Biochemist: The target is the 30S ribosomal protein S5 alanine N-acetyltransferase from Chitinimonas.

Target sequence: MNSIIPLPYLTDGSLIIRLATSDDIPAILAFFTANREALGPVEPRRPDNFYTVSFWEMRIALNLSHYEQARNACLFVFEPNDQTVIGDINFTNISGYPHHGCTLGYALAQTQWGHGRMQRALQLAIPWIFATFNLHRVAANHLPDNERSARLLQKMGFQREGMARDYLLIDGFWRDHILTALTHSDWQARDHTAPLVHKQRGKH

Starting nanobody, numbered sequentially along the chain: DVQLQASGGGSVQAGGSLRLSCVASQNILRFIALGWYRQVPGSQRERVALIHEDKPYYAGSVEGRFTISRDNAKNSIYLQMNNLKPEDSAVYYCRALRRRHYWGQGTQVTVSS

Backbone model:
């Protein structure tokens, strides 16, 4: 039973999705700096120290800790060189029984839009998050006028569930969000009756 | 502290073969990715081959000619390079990834016309 959650390394050869290391901080800063104007109007305000090495040293350590605790999987999308950041994919609020779910957020560099890169990345990441954390459900919310996200989520099989009024404070306004989710139709109970802390014996 | 020792470089004529070796100071099963990169002066390092959980991936320019492999008992990864071309000339680096990027010192490959 004592399974250690393996560090993610998701790839089809055209891109790589993993947790960042401290050696990746220059690439992370380059990504967020270059995309500051494209991302700022559609995301909550970032802290004043967001664009510093020290912020990211702390954030990377927290991301690893929360991953090891099965609370979040906050990943970066890299080019095939495994050194250049082109986006991020964040699974947050991971919880087990009875929810078996999480929340998805993502962003892609503006220069990468229109090439199917995020669709390919989510095609790798979503099956992985379902399997790794035994999840049944992934929620993803987007601004009503964010047509790129709406189309991508629809292509990935997410279905609209409603609208959250005044969901997030973005660019000085409380913004509504469209609520969507994807359920894992082939989800199977693994350890509903297993000890909370114990391992599986010969299980699969 | 992880150390990677690359070897096996040298000079060959076009069409020839070389086998690169990289020995890790730690058990290579601890790494989530192992690979080979190459660099010519003035350019960024480019990925040549990578292996994750025994599945290899190759740059398009070397696919079909190069083969990455590993020997867990010897803590080693290899790059078999066949049908070498002058454009394959570079310093080749092995890389291991876990919580850090670990790089070997490099080994020179020179392919003459």
């Amino acid at each position: 039973m004592n399974s250690i959650i393996p560090l993610p390394y998701l790839t089809d050869g055209s891109l790589i999705i993993r947790l960042a290391t401290s050696d990746d901080i220059p690439a992370i800063l380059a990504f967020f700096t270059a995309n500051r104007e494209a991302l700022g109007p559609v995301e909550p305000r970032r802290p004043d120290n967001f664009y510093t090495v020290s912020f990211w040293e702390m954030r990377i350590a927290l991301n690893l800790s929360h991953y090891e605790q099965a609370r979040n999987a906050c990943l970066f999308v890299f080019e095939p060189n495994d050194q250049t950041v082109i986006g991020d994919i964040n699974f947050t609020n991971i919880s087990g029984y009875p929810h078996h779910g999480c929340t998805l957020g993502y962003a892609l560099a503006q220069t990468q839009w229109g090439h199917g890169r995020m669709q390919r990345a989510l095609q790798l990441a979503i099956p992985w998050i379902f399997a790794t954390f035994n999840l049944h459900r992934v929620a993803a919310n987007h601004l009503p006028d964010n047509e790129r996200s709406a189309r991508l989520l629809q292509k990935m099989g997410f279905q609209r569930e409603g609208m959250a009024r005044d969901y997030l404070l973005i660019d000085g306004f409380w913004r509504d969000h469209i609520l969507t989710a994807l359920t894992h139709s082939d989800w199977q109970a693994r350890d509903h009756t297993a000890p909370l802390v114990h391992k599986q014996r010969g299980k699969h | 502290d992880v150390q990677l020792q690359a070897s096996g470089g040298g000079s060959v004529q076009a069409g020839g073969s070389l086998r690169l070796s990289c020995v890790a100071s730690q058990n290579i099963l601890r790494f989530i990715a192992l690979g080979w990169y190459r660099q010519v002066p003035g350019s960024q390092r480019e990925r040549v081959a990578l292996i994750h959980e025994d599945k290899p991936y190759y740059a398009g320019s070397v696919e079909g000619r190069f083969t990455i492999s590993r020997d867990n008992a010897k803590n080693s990864i290899y790059l078999q390079m066949n049908n070498l071309k002058p454009e394959d000339s570079a310093v080749y680096y092995c890389r291991a990834l876990r919580r850090r990027h670990y790089w070997g010192q490099g080994t020179q490959v020179t392919v003459s016309s």

Structural biologist: Every structure and outcome here is a computed prediction, and none has been checked by experiment.

Biochemist: The first mutant changes the binder's Ile32 to Val in CDR1 and Arg99 to Tyr in CDR3. What do the original residues touch?

Structural biologist: Ile32 rests against the target's Leu7 and Tyr9, while Arg99 lies along its Leu64 and forms a salt bridge with Glu68. The mutant ranks far higher and becomes the running best. Val32 keeps the same partners, and Tyr99 trades the salt bridge for contact with both Leu7 and Leu64. A ring may suit those leucines better than a charged group, though this pair alone cannot assign the credit.

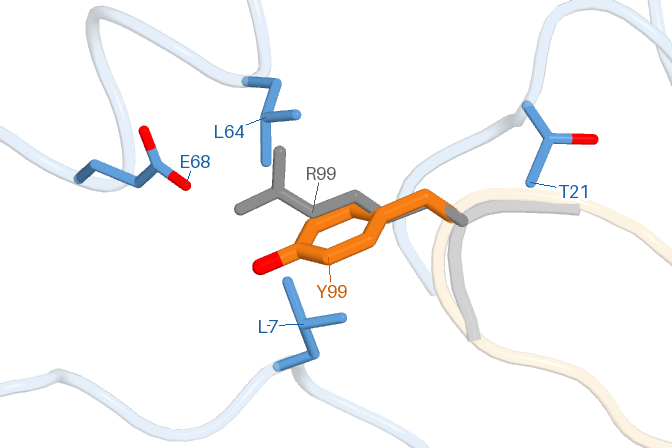
Arg99 to Tyr near the target's Leu7, Thr21, Leu64 and Glu68, with the old side chain gray, the new one orange and target residues blue. Only one of the repeated predictions is pictured each time, with dashes for its possible hydrogen bonds; the text counts only contacts that most of the models share.

Biochemist: What about Ala33 to Val together with Leu97 to Pro?

Structural biologist: Ala33 in CDR1 touches the target's Tyr9, and Leu97 in CDR3 meets both Tyr9 and Arg18. The pair is predicted to destabilize the complex severely, leaving no reliable placement for the nanobody. Valine might crowd Tyr9, or proline might distort CDR3; either could be responsible.

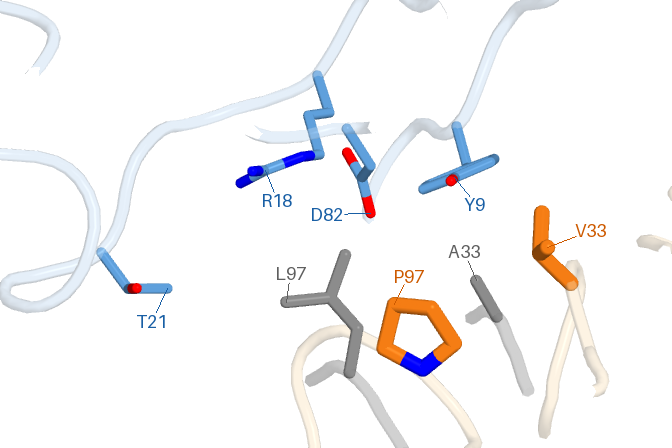
Leu97 to Pro and Ala33 to Val, with the target's Tyr9, Arg18, Thr21 and Asp82.

Biochemist: And Val32 to Leu with Arg98 to Tyr?

Structural biologist: Val32 sits against the target's Leu7 and Tyr9, whereas Arg98 in CDR3 only grazes Leu7 and Thr21. This mutant ranks far lower. Its position on the target is too uncertain to read contacts from, so I cannot tell whether leucine's shape or the new ring is at fault.

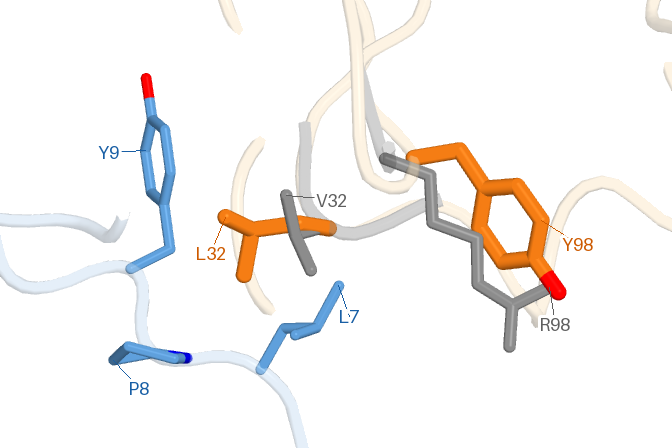
Val32 to Leu and Arg98 to Tyr, overlaid on the earlier design's pose beside the target's Leu7, Pro8 and Tyr9.

Biochemist: How does Leu50 to Ala fare?

Structural biologist: Leu50 in CDR2 is another neighbor of the target's Tyr9. With alanine there, the nanobody is expected to be a stronger binder, and this becomes the running best. Ala50 has no consistent contact with the target, while the binder's His101 now also rests against the target's Asp24. Removing bulk may let the surfaces settle together, but the contacts do not really explain the gain.

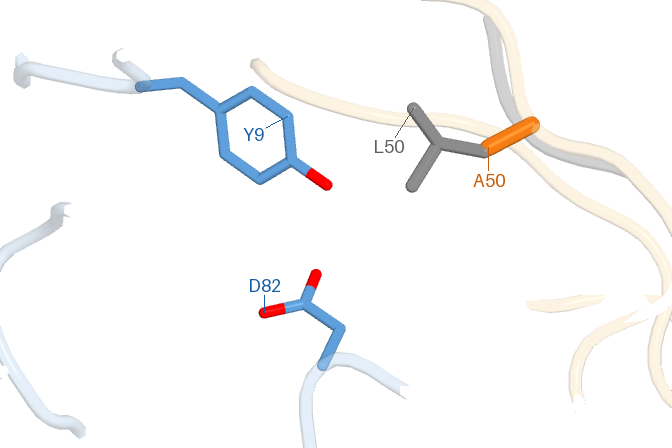
Leu50 to Ala, with the target's Tyr9 and Asp82.

Biochemist: Keeping Ala50, what happens with His101 to Gln?

Structural biologist: His101 in CDR3 hydrogen bonds to the target's Arg18 and Asp24, lies against Thr21, Asp23 and Asp24, and makes a backbone hydrogen bond with Asp23. The mutation is predicted to stabilize the complex, so it joins the running best. Gln101 keeps the Asp23 contacts and the Asp24 hydrogen bond, and bonds to Gln83 instead of Arg18. A flexible amide may fit this polar patch better than a ring. That seems to outweigh the binder's Arg47 and Trp103 no longer nestling against the target's Pro80 and Gln83, respectively.

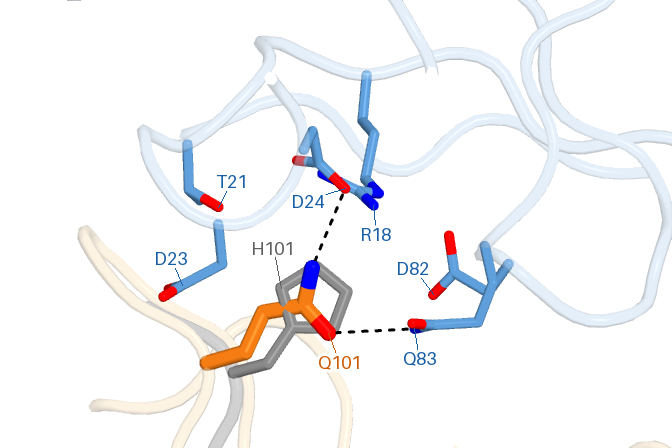
His101 to Gln among the target's Arg18, Thr21, Asp23, Asp24, Asp82 and Gln83.

Biochemist: Suppose Val32 goes back to Ile.

Structural biologist: Val32 contacts the target's Leu7 and Tyr9. The mutant ranks about the same, and valine stays. Isoleucine reaches the same residues, so either beta-branched side chain appears to fit. This suggests that Tyr99 supplied most of the first mutant's gain, although the background has since changed.

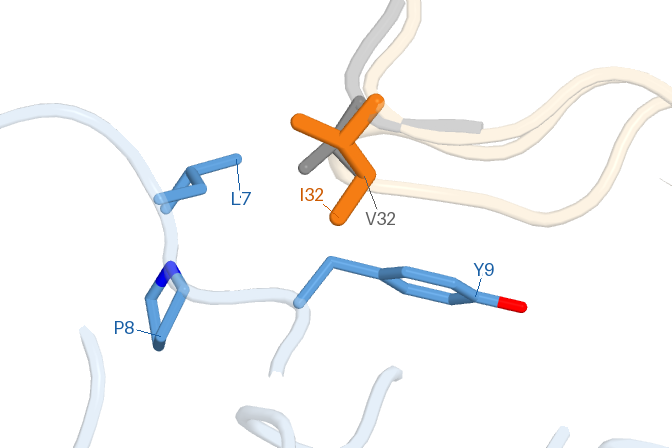
Val32 to Ile beside the target's Leu7, Pro8 and Tyr9.

Biochemist: What does Leu97 to Thr do?

Structural biologist: Leu97 lies against the target's Tyr9 and Arg18. A much weaker binder is expected from this mutation. Thr97 makes no lasting contact with the target, and the binder's Gln101 shifts a hydrogen bond from the target's Gln83 to Thr21. Threonine is probably too short and polar to fill the space that leucine occupies.

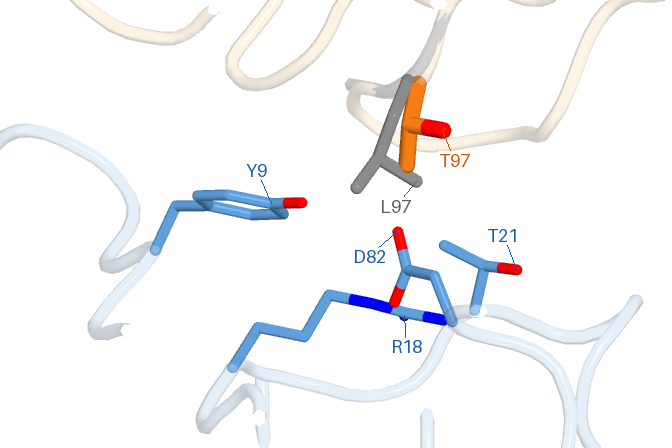
Leu97 to Thr, with the target's Tyr9, Arg18, Thr21 and Asp82.

Biochemist: How about Ala33 to Ile?

Structural biologist: Ala33 presents just a methyl group to the target's Tyr9. Isoleucine ranks far lower, and no trustworthy binding arrangement emerges. I infer that there is little room here for a branched side chain, which would also fit the earlier mutant carrying Val33.

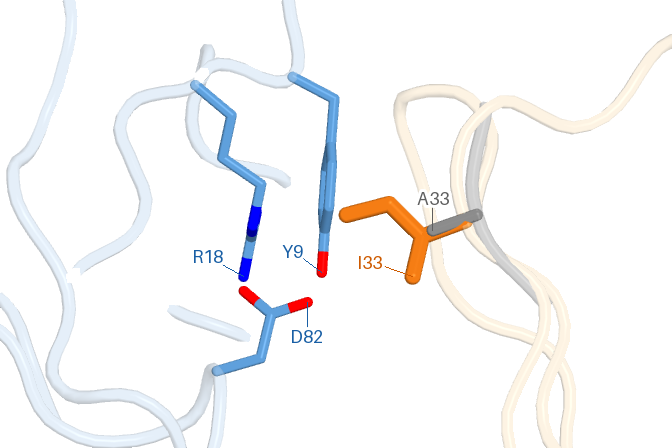
Ala33 to Ile, overlaid on the earlier design's pose with the target's Tyr9, Arg18 and Asp82.

Biochemist: And Leu97 to Trp?

Structural biologist: Again the starting point is leucine against the target's Tyr9 and Arg18. Tryptophan is predicted to destabilize the complex greatly. It still touches both, and the binder's Arg47 regains contact with the target's Pro80. However, the binder's Val32 loses Leu7, Tyr99 loses Leu64, and Gln101 loses its hydrogen bond to Asp24. The large ring probably pushes its neighbors off the target. Taken with threonine, this points to a site that needs a medium-sized hydrophobic residue.

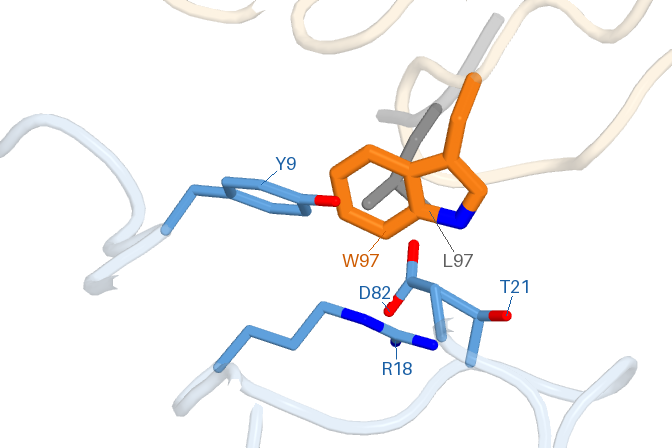
Leu97 to Trp, with the target's Tyr9, Arg18, Thr21 and Asp82.

Biochemist: What comes of Tyr57 to Met?

Structural biologist: Tyr57 in CDR2 covers Thr11 and Gly13 in a target loop. The ranking hardly moves, so tyrosine is retained. Met57 only brushes the target's Tyr9 and Thr11, and the binder's His52 loses its hydrogen bond to the Tyr9 backbone. Those contacts apparently contribute little.

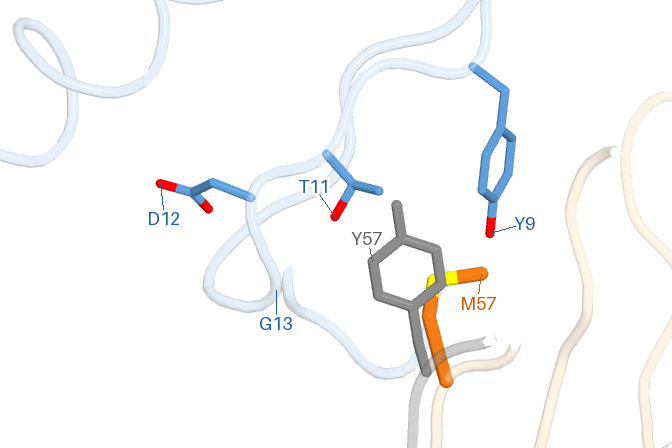
Tyr57 to Met near the target's Tyr9, Thr11, Asp12 and Gly13.

Biochemist: Consider Val32 to Asn with Arg98 to Pro.

Structural biologist: Val32 has its nonpolar contacts with the target's Leu7 and Tyr9, and Arg98 just skims Leu7 and Thr21. The mutant is expected to be a far weaker binder, and its docking is unresolved. Asparagine puts a polar group on a greasy patch, and proline could restrict the CDR3 backbone, but their effects cannot be separated.

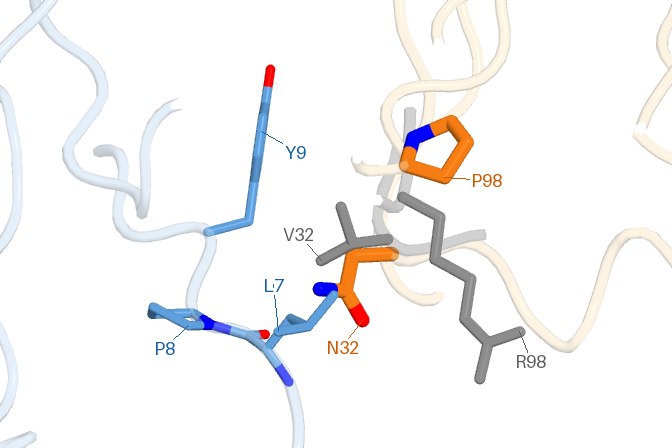
Val32 to Asn and Arg98 to Pro, overlaid on the earlier design's pose beside the target's Leu7, Pro8 and Tyr9.

Biochemist: What if Arg95 changes to Glu?

Structural biologist: Arg95 in CDR3 lies against the target's Asp82 and forms a salt bridge with it, but also sits close to the target's positively charged Arg18. Reversing the charge ranks far lower, with no dependable model of the complex. Any attraction to Arg18 is presumably outweighed by losing the bridge and facing Asp82 with another acid.

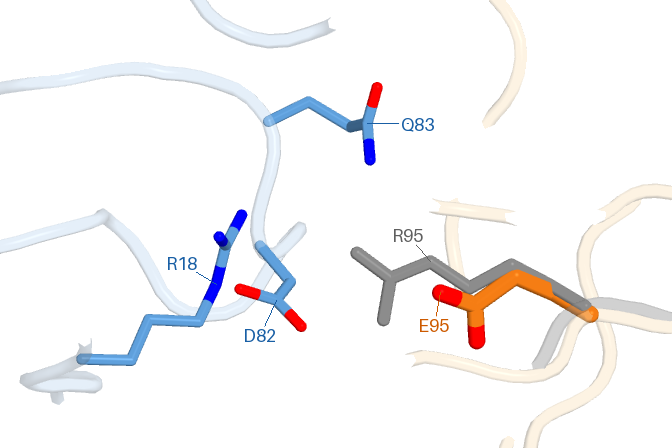
Arg95 to Glu, overlaid on the earlier design's pose with the target's Arg18, Asp82 and Gln83.

Biochemist: And Arg95 to Ser, a small neutral residue?

Structural biologist: That replaces the same arginine, paired with the target's Asp82 and close to Arg18. It is predicted to destabilize the complex heavily, and again the nanobody cannot be placed with confidence. Serine brings no repulsion, so the common cause is probably the loss of arginine's reach and positive charge at Asp82.

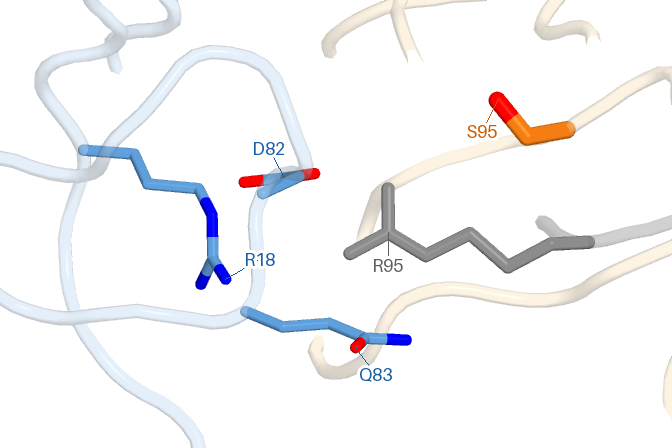
Arg95 to Ser, with the target's Arg18, Asp82 and Gln83.

Biochemist: Where does His52 to Ile land?

Structural biologist: His52 in CDR2 leans on the target's Tyr9 and hydrogen bonds to its backbone. The mutant ranks roughly level with the running best, which keeps histidine. Ile52 holds the Tyr9 contact without the hydrogen bond. As with Met57, that bond looks dispensable.

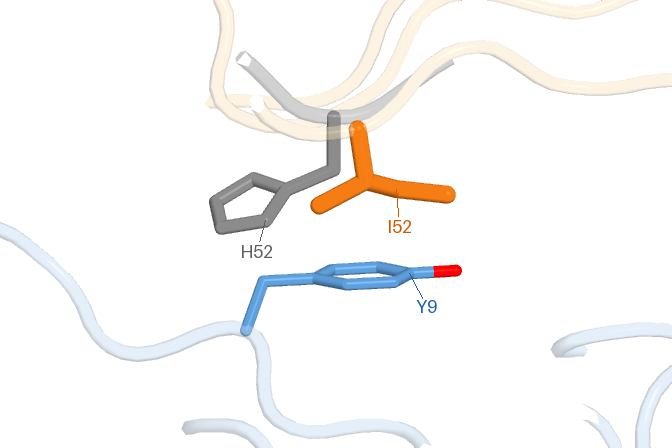
His52 to Ile beside the target's Tyr9.

Biochemist: What is the prediction for Tyr99 to Leu?

Structural biologist: Tyr99 spans the target's Leu7 and Leu64. Leucine is expected to give a binder of similar strength, and tyrosine remains. Leu99 touches both target leucines too, so hydrophobic contact seems to be what counts, with no particular need for a ring or hydroxyl.

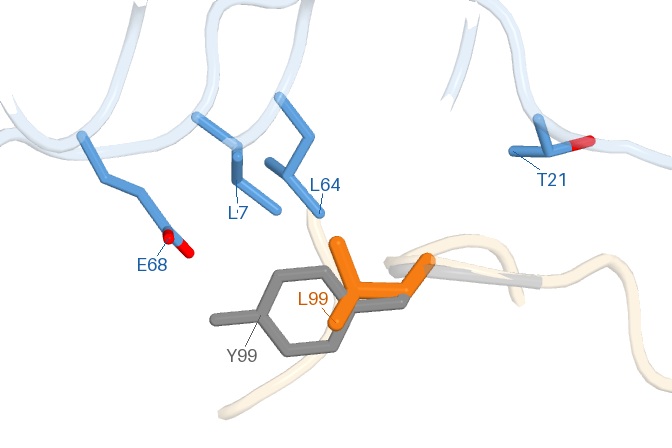
Tyr99 to Leu, with the target's Leu7, Thr21, Leu64 and Glu68.

Biochemist: And Arg100 to Ile?

Structural biologist: Arg100 in CDR3 forms a salt bridge with Asp23 in a target helix. This mutant ranks lower and is not kept. Ile100 makes only glancing contact with the target's Thr21. The binder's Gln101 gains a hydrogen bond and contact with Thr21 but loses its bonds to Asp23 and Gln83. Its Tyr37 picks up contact with Gln83, while Arg95 fits less snugly against Asp82. The salt bridge probably helps hold the loop in position.

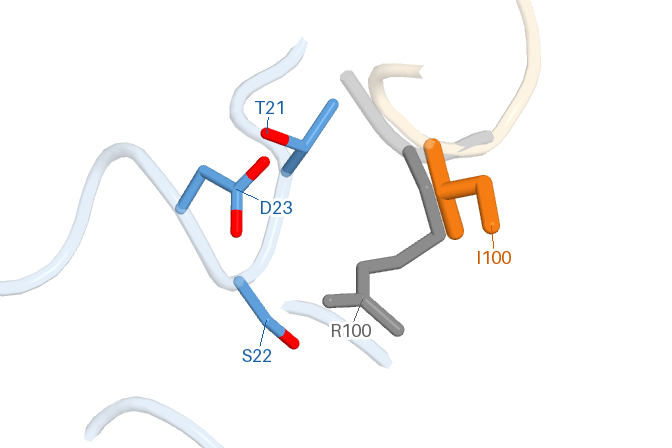
Arg100 to Ile near the target's Thr21, Ser22 and Asp23.

Biochemist: Which design comes out best overall?

Structural biologist: The one carrying Ile32 to Val, Leu50 to Ala, Arg99 to Tyr and His101 to Gln. It ranks far higher than the starting nanobody, and its interface is confidently predicted.

Its sequence is: DVQLQASGGGSVQAGGSLRLSCVASQNILRFVALGWYRQVPGSQRERVAAIHEDKPYYAGSVEGRFTISRDNAKNSIYLQMNNLKPEDSAVYYCRALRYRQYWGQGTQVTVSS

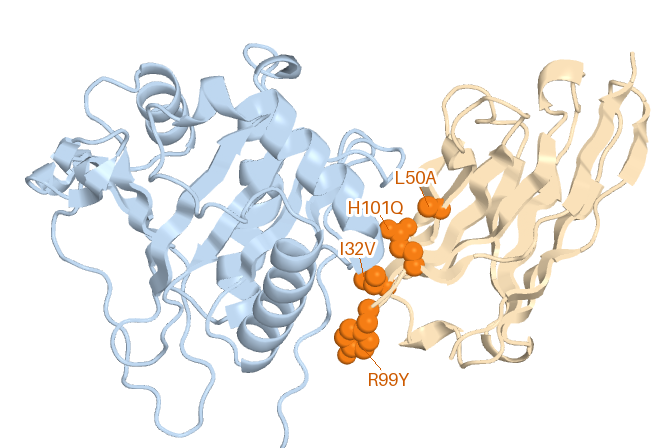
The whole final complex, with the target pale blue, the binder pale orange and side chains that differ from the start shown as orange spheres.

Biochemist: So what does this target want from a binder?

Structural biologist: The predictions favor closely fitted nonpolar side chains around the target's Leu7, Tyr9 and Leu64. On the binder, that means valine or isoleucine at 32, a small alanine at 33, leucine at 97, and tyrosine or leucine at 99. Alanine is preferred to leucine at 50, while 52 and 57 each tolerate the replacement tried.

They also favor polar partners for the target's aspartates: Arg95 for Asp82 above all, Arg100 for Asp23, and Gln101 bonding to Asp23, Asp24 and Gln83. The framework's Tyr37 and Arg47 hydrogen bond to the backbone of the target's Asn81 and Pro80, respectively, though their importance is untested.

They argue against replacing Arg95 or Arg100, adding branched bulk at 33, or putting a short polar residue or a very large one at 97. Proline at 97 or 98, tyrosine at 98, and leucine or asparagine at 32 deserve caution, but each appears only in a low-ranking double mutant, so its own effect is unknown.